Q: The target is a thioredoxin-like fold domain-containing protein from a Chloroflexota bacterium: MIQIKILSYKSPQRYAVRRTLTAAQNELQKTCPAMAVEVSEVKQLSEMLTYTPVVILPSLVINEKLVCIGRFPRKDEVITWLQEAMTRQD

The starting nanobody is: QVQLQESGGGLVQPGGSLRLSCIASGRTSSLVDVGWFRQVPGKERTFVSGINLRSGGTYYVNSVKGRFTISRDRAKNTVYLQMNSLKPEDTAVYYCAALDVEEEENYWGQGTQVTVSS

This is the structural model for those sequences.
Amino acid sequence: MIQIKILSYKSPQRYAVRRTLTAAQNELQKTCPAMAVEVSEVKQLSEMLTYTPVVILPSLVINEKLVCIGRFPRKDEVITWLQEAMTRQD
Amino acid sequence: QVQLQESGGGLVQPGGSLRLSCIASGRTSSLVDVGWFRQVPGKERTFVSGINLRSGGTYYVNSVKGRFTISRDRAKNTVYLQMNSLKPEDTAVYYCAALDVEEEENYWGQGTQVTVSS
Repeated sequence: MIQIKILSYKSPQRYAVRRTLTAAQNELQKTCPAMAVEVSEVKQLSEMLTYTPVVILPSLVINEKLVCIGRFPRKDEVITWLQEAMTRQD
Repeated sequence: QVQLQESGGGLVQPGGSLRLSCIASGRTSSLVDVGWFRQVPGKERTFVSGINLRSGGTYYVNSVKGRFTISRDRAKNTVYLQMNSLKPEDTAVYYCAALDVEEEENYWGQGTQVTVSS
């Protein structure tokens, strides 16, 4: 189970990130149907600080690794990060 | 309500050094941290380094560790990025950003150009 956390106070930012995550997941499901992903949102500063001392938003965490800081991820990056996360689970 | 102003950019040869400054003004008491980002034309702005204004904790991306140092001067409301051993791939517009916890927003400076070229 790959754990994805979206760090942002703002619903429009979280929605935009979720759309990109969904697009990446849909593409990868074609070749990796066993991939399992759980997406959650982090909306409180105290919880954000457990992942990083420096919080600039939006940010994205995959399996406890901060992969994107202070910007929106691209679909191609998410695909790469998910592929890397599946490899490390081995 | 919060304004960030970068300075210290310029033209430097490979191996050279620059120190960037980010001065915060306005209602700065709700700022949590300051981060430096950089942007090459045609690409997205990407994180470089940051400092938590309350804890002093720092974070660096791997490509700059050991070459860049972030620091602050509380009395001047200023964050510095000391950039040593500069490489051509460090060429970019550098922006500072700060998170305001009360406004729940990032604030961005206008940017300062750093060019590393022979």

Where do they meet?

A: The site centres on the target's loop from P53 to L57, along with loop residues Y9, K10 and G70 to R74, helical L45 and L49, and strand residues L66 and I69. All three nanobody CDRs and part of its framework take part. Numbering is sequential along each chain, and mutations are always in the nanobody. Every structure and binding effect here is computed, not measured.

Q: The first variant has I to M at position 51, T to M at 58 and N to F at 106. In CDR2, I51 and T58 graze target V54 and P53; in CDR3, N106 hydrogen-bonds to the target's L57 backbone. What happens?

A: It is predicted to diminish binding greatly, with no reliable placement of the nanobody. Phenylalanine's side chain cannot hydrogen-bond, which may matter, but the methionines could also contribute.

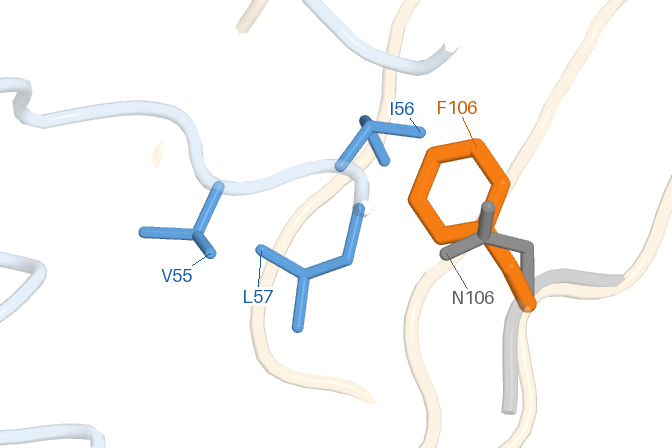
N to F at 106 is overlaid on the starting pose near target V55, I56 and L57, with the old side chain gray, the new orange and the target blue. Only one of the repeated predictions is pictured each time, with dashes for its possible hydrogen bonds; only those that persist from model to model count as bonds in the text.

Q: What about D to S at 33 with N to D at 106? CDR1's D33 rests against target V54 and V55 and bonds to the V55 backbone, while N106 bonds to target L57.

A: The pair is predicted to diminish binding. S33 keeps its bond and its contact with V55, but D106 hardly reaches L57, and nanobody F47 leaves target V54. Aspartate lacks asparagine's hydrogen-bond donor, a plausible cause.

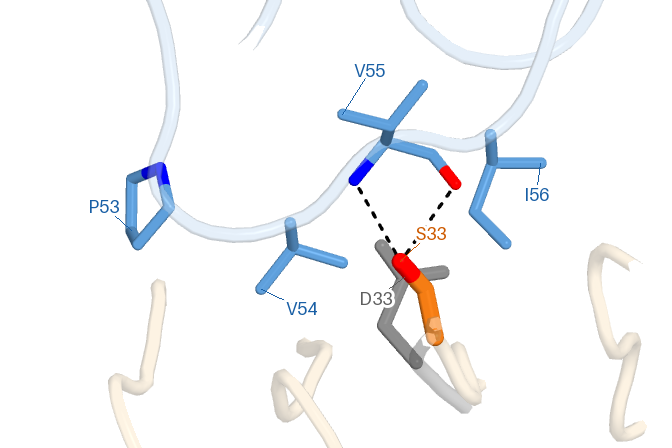
D to S at 33 is shown with target P53 through I56.

Q: And D to K at 33 with N to P at 52? The originals bond to the target backbone at V55 and P53, respectively.

A: Binding is predicted to diminish sharply, and no dependable pose emerges. Lysine may be too long here, and proline has no hydrogen to donate.

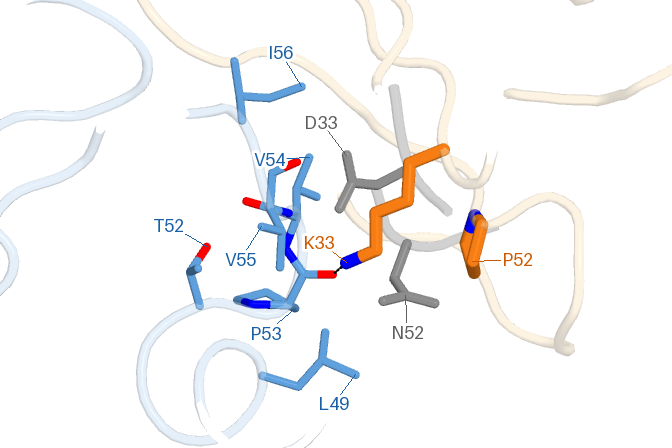
D to K at 33 and N to P at 52 appear beside target P53 through I56.

Q: In CDR3, take L to Y at 99 and E to D at 104. Both originals touch target Y9, and L99 also meets V55.

A: This is predicted to diminish binding greatly, leaving the pose uncertain. Tyrosine might crowd the space leucine fills, or the shorter aspartate might miss Y9.

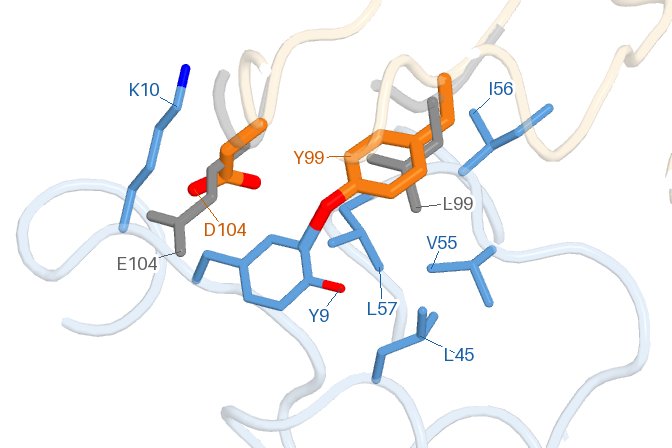
L to Y at 99 and E to D at 104 are drawn near target Y9, K10 and V55.

Q: How do G to L at 50, Y to F at 59 and E to I at 104 fare? G50 skims target V54, Y59 lies against L66 and I69, and E104 against Y9.

A: Together they are predicted to diminish binding steeply, without a convincing complex. Glycine's spot may have no room for leucine, though no mutation is isolated.

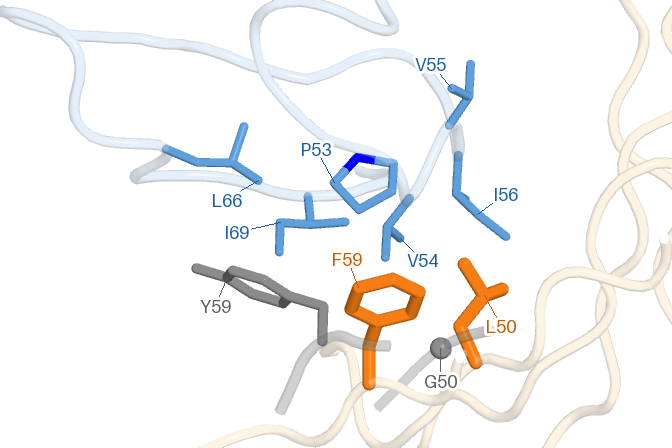
G to L at 50 and Y to F at 59 are shown near target V54, L66 and I69.

Q: Consider V to L at 101, E to I at 104 and N to I at 106. The originals touch target L45, touch Y9 and bond to L57, respectively.

A: The variant is predicted to diminish binding greatly, and its placement is unreliable. Trading two polar side chains for greasy ones may cost hydrogen bonds or disturb CDR3.

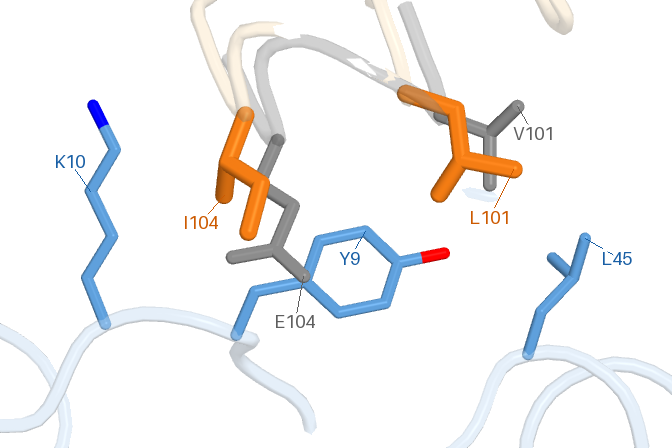
V to L at 101 and E to I at 104 appear with target Y9, K10 and L45.

Q: What of N to L at 52 and E to M at 104, where the originals bond to target P53 and lean on Y9?

A: Again binding is predicted to diminish sharply, with no trustworthy pose. Leucine roughly matches asparagine in size but lacks its amide, suggesting that polarity matters; methionine may share responsibility.

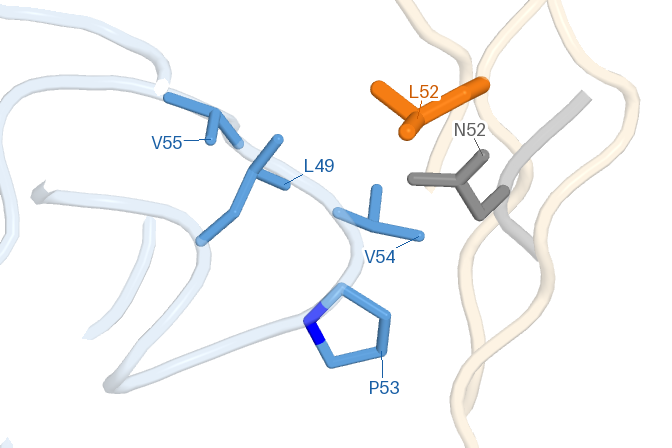
N to L at 52 is drawn near target L49, P53, V54 and V55.

Q: Next come D to N at 33 and G to R at 50. D33 bonds to target V55, and G50 just brushes V54.

A: They are predicted to diminish binding greatly, and the pose is unresolved. Asparagine resembles aspartate, so a bulky, charged arginine beside V54 seems the likelier problem.

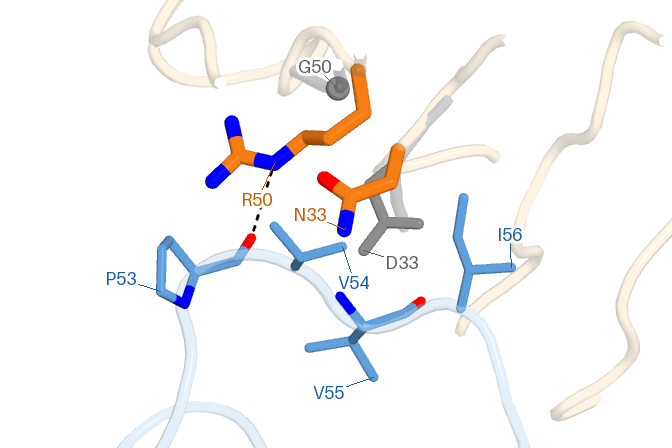
D to N at 33 and G to R at 50 are shown with target P53 through I56.

Q: What about V to F at 32 and Y to L at 59? V32 in CDR1 touches target L45, and Y59 touches L66 and I69.

A: This variant is predicted to boost binding and becomes the baseline. F32 reaches both L45 and L49, while L59 settles against V54, which nanobody F47 no longer contacts. Either new hydrophobic pairing could supply the gain.

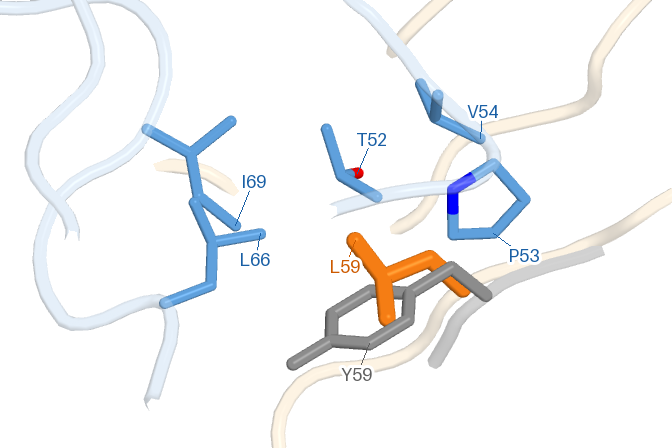
Y to L at 59 appears among target P53, V54, L66 and I69.

Q: Now take G to T at 35, L to V at 59 and E to M at 105. G35 grazes target I56, L59 touches V54, and E105 forms a salt bridge with K10.

A: Binding is predicted to diminish greatly. T35 only brushes V54 and I56, V59 touches P53 and V54, and M105 finds no stable partner. Nanobody N106 gains target I56, but L99 loses Y9. The missing charge pair is a plausible cause.

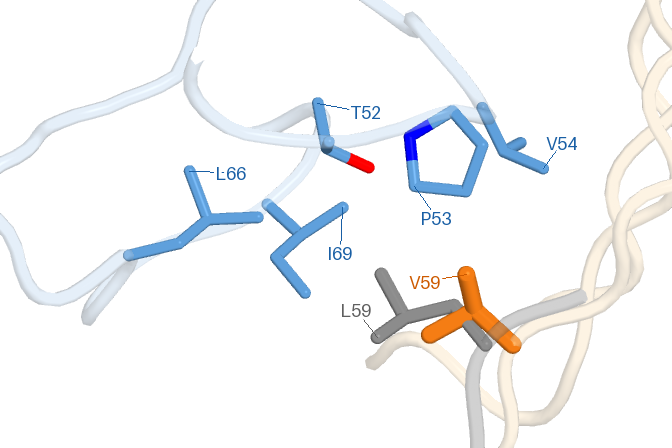
L to V at 59 is drawn near target P53, V54, L66 and I69.

Q: And D to V at 33 with N to Y at 106, replacing residues that bond to the target's V55 and L57 backbone?

A: These are predicted to diminish binding severely. V33 touches V54 and I56 but loses its bond; Y106 bonds to V55 and L57 and presses on I56 and L57. Nanobody F47 gains target I56, while F37 loses I69 and L99 loses Y9. The new contacts seem to come at the expense of the wider fit.

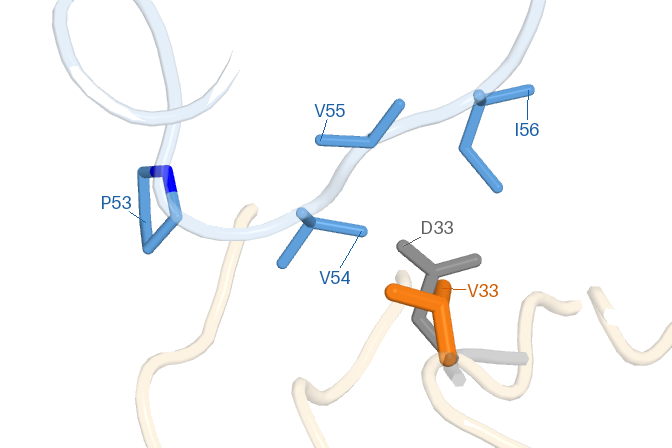
D to V at 33 is shown beside target P53 through I56.

Q: How about V to I at 101 and E to I at 105? In this baseline, V101 lightly touches target Y9 and L45, and E105 pairs with K10.

A: The variant is predicted to diminish binding. The isoleucines only skim L45 and K10, so the salt bridge is apparently given up for little in return.

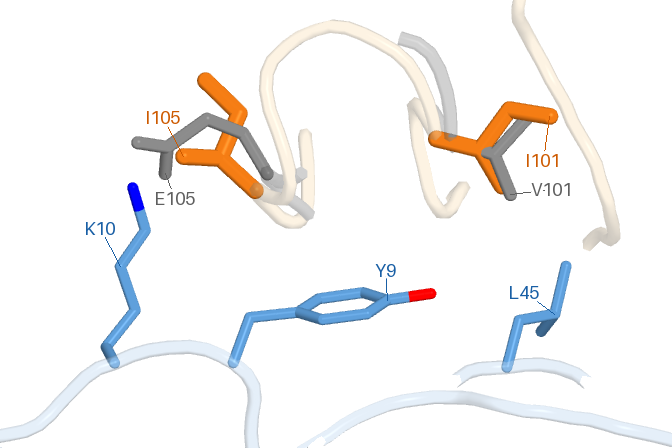
V to I at 101 and E to I at 105 appear with target Y9, K10 and L45.

Q: What happens with D to S at 33 and I to V at 51? D33 touches target V54 and V55 and bonds to the latter; I51 grazes V54.

A: They are predicted to boost binding, and both join the baseline. S33 retains the backbone bond, and V51 remains marginal. Serine may avoid burying a charge beside hydrophobic residues. Its earlier setback then points toward D106, although the backgrounds differ.

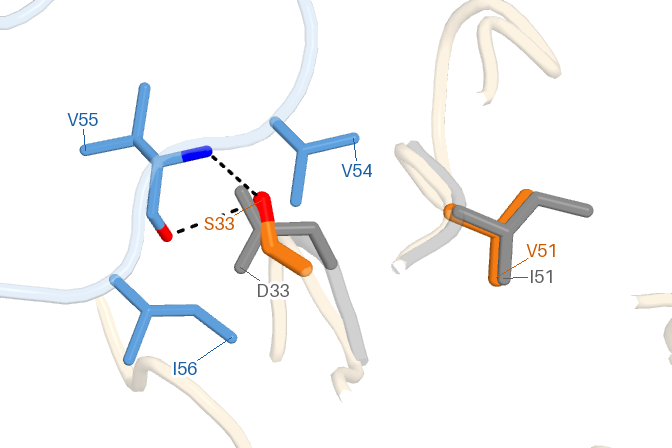
D to S at 33 and I to V at 51 are drawn near target V54, V55 and I56.

Q: Consider F to I at 32, A to I at 97 and N to Q at 106. F32 covers target L45 and L49, A97 in CDR3 scarcely reaches I56, and N106 bonds to L57.

A: This trio is predicted to boost binding and is carried forward. I32 keeps only L45, but I97 and nanobody F47 now press on target I56. Q106 both bonds to and nestles against L57. Tighter packing around this loop is a likely reason, though the credit cannot be divided.

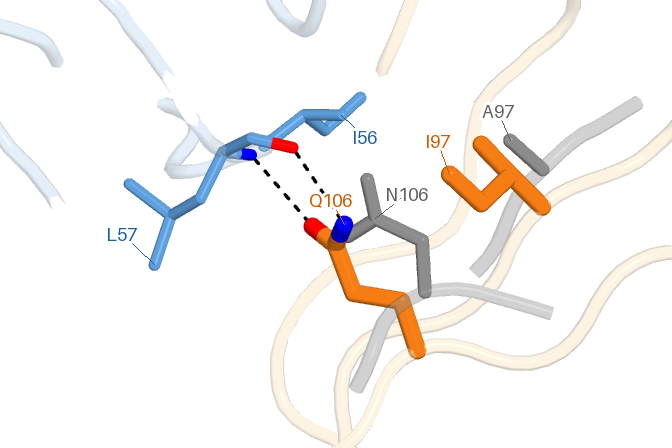
A to I at 97 and N to Q at 106 are shown with target I56 and L57.

Q: What about L to Y at 59 and Q to N at 106, both starting residues? L59 touches target V54, and Q106 bonds to and touches L57.

A: Reverting is predicted to diminish binding. Y59 spreads over P53, V54, L66 and I69, while N106 keeps only the bond. Nanobody L99 gains target L57, and I32 loses L45. The lost packing may matter, but the contacts give no clear explanation.

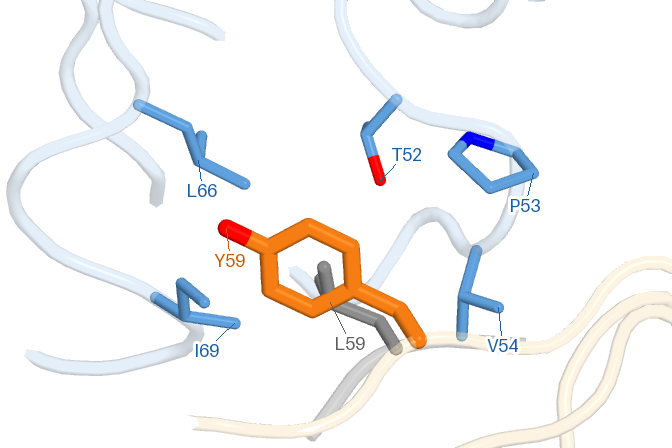
L to Y at 59 appears among target P53, V54, L66 and I69.

Q: Take N to R at 52, T to N at 58 and L to G at 99. N52 bonds to target P53, T58 brushes P53 and V54, and L99 rests on Y9 and V55.

A: Binding is predicted to diminish greatly. R52 lies against L49 and P53 without the bond, N58 stays peripheral, and G99 holds no lasting contact. Nanobody I32 gains target V55, while F47 loses I56. Removing both a hydrogen bond and a hydrophobic contact probably loosens the fit.

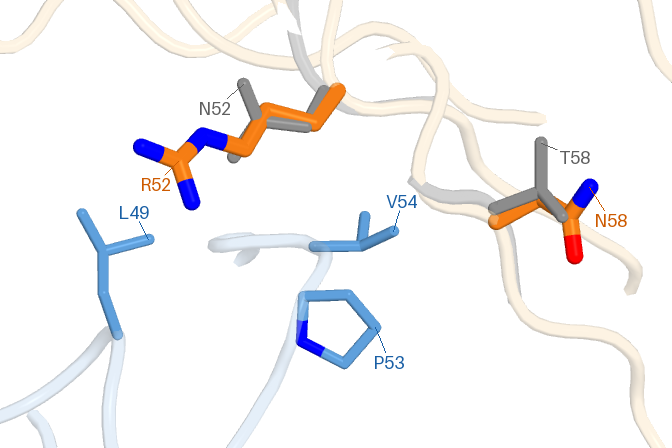
N to R at 52 and T to N at 58 are drawn near target L49, P53 and V54.

Q: And G to S at 35 with G to D at 50? These glycines skim target I56 and V54, respectively.

A: The pair is predicted to diminish binding sharply, with no credible pose. The glycines may leave room for the target's hydrophobic loop that added side chains would obstruct.

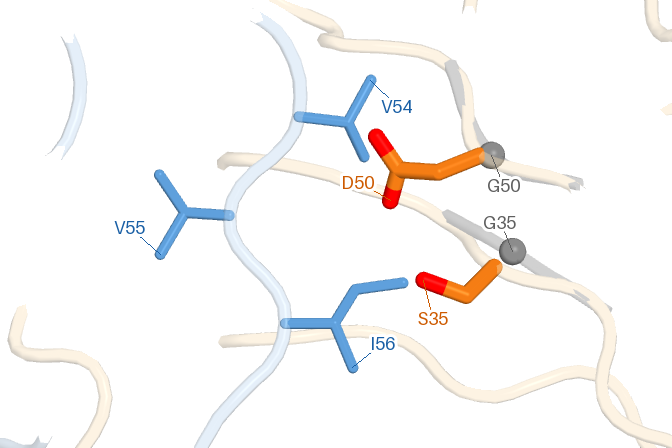
G to S at 35 and G to D at 50 are overlaid on the baseline pose near target V54, V55 and I56.

Q: What of N to F at 52 and E to W at 105? N52 bonds to target P53, and E105 pairs with K10.

A: They are predicted to diminish binding greatly, and no reliable complex forms. The bulky rings probably cannot replace those polar interactions.

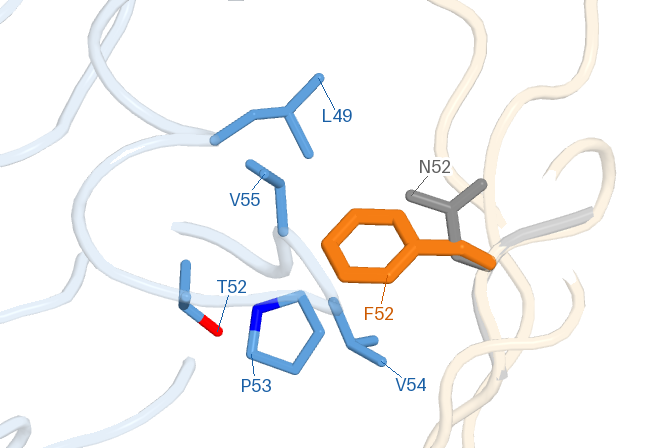
N to F at 52 is overlaid on the baseline pose near target L49, P53 and V54.

Q: Which design comes out best?

A: The baseline carrying I32, S33, V51, L59, I97 and Q106. It is predicted to boost binding greatly over the start, with a confidently modelled interface: QVQLQESGGGLVQPGGSLRLSCIASGRTSSLISVGWFRQVPGKERTFVSGVNLRSGGTLYVNSVKGRFTISRDRAKNTVYLQMNSLKPEDTAVYYCIALDVEEEEQYWGQGTQVTVSS

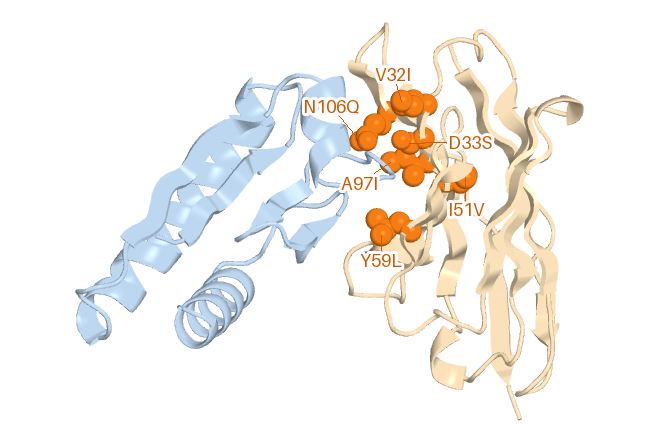
The final complex shows the target in pale blue and the nanobody in pale orange, with side chains that differ from the start as orange spheres.

Q: What does this target want from a binder?

A: The predictions favor polar residues that bond to its loop backbone: nanobody S33 to target V55, N52 to P53 and Q106 to L57. Around them they favor hydrophobic packing, with nanobody F37, F47 and I97 on target I56, L59 on V54, L99 on Y9 and V55, and I32 and V101 on L45.

Nanobody glutamates complete the interface: E105 pairs with target K10, E104 leans on Y9, and framework E44 pairs with R71 and R74, despite sitting near the like-charged target E77.

The predictions disfavor adding side chains at nanobody G35 or G50, replacing N52, L99, E104 or E105, and putting hydrophobic, aromatic or acidic residues at 106. Every variant combines mutations, so these preferences are inferences rather than isolated effects.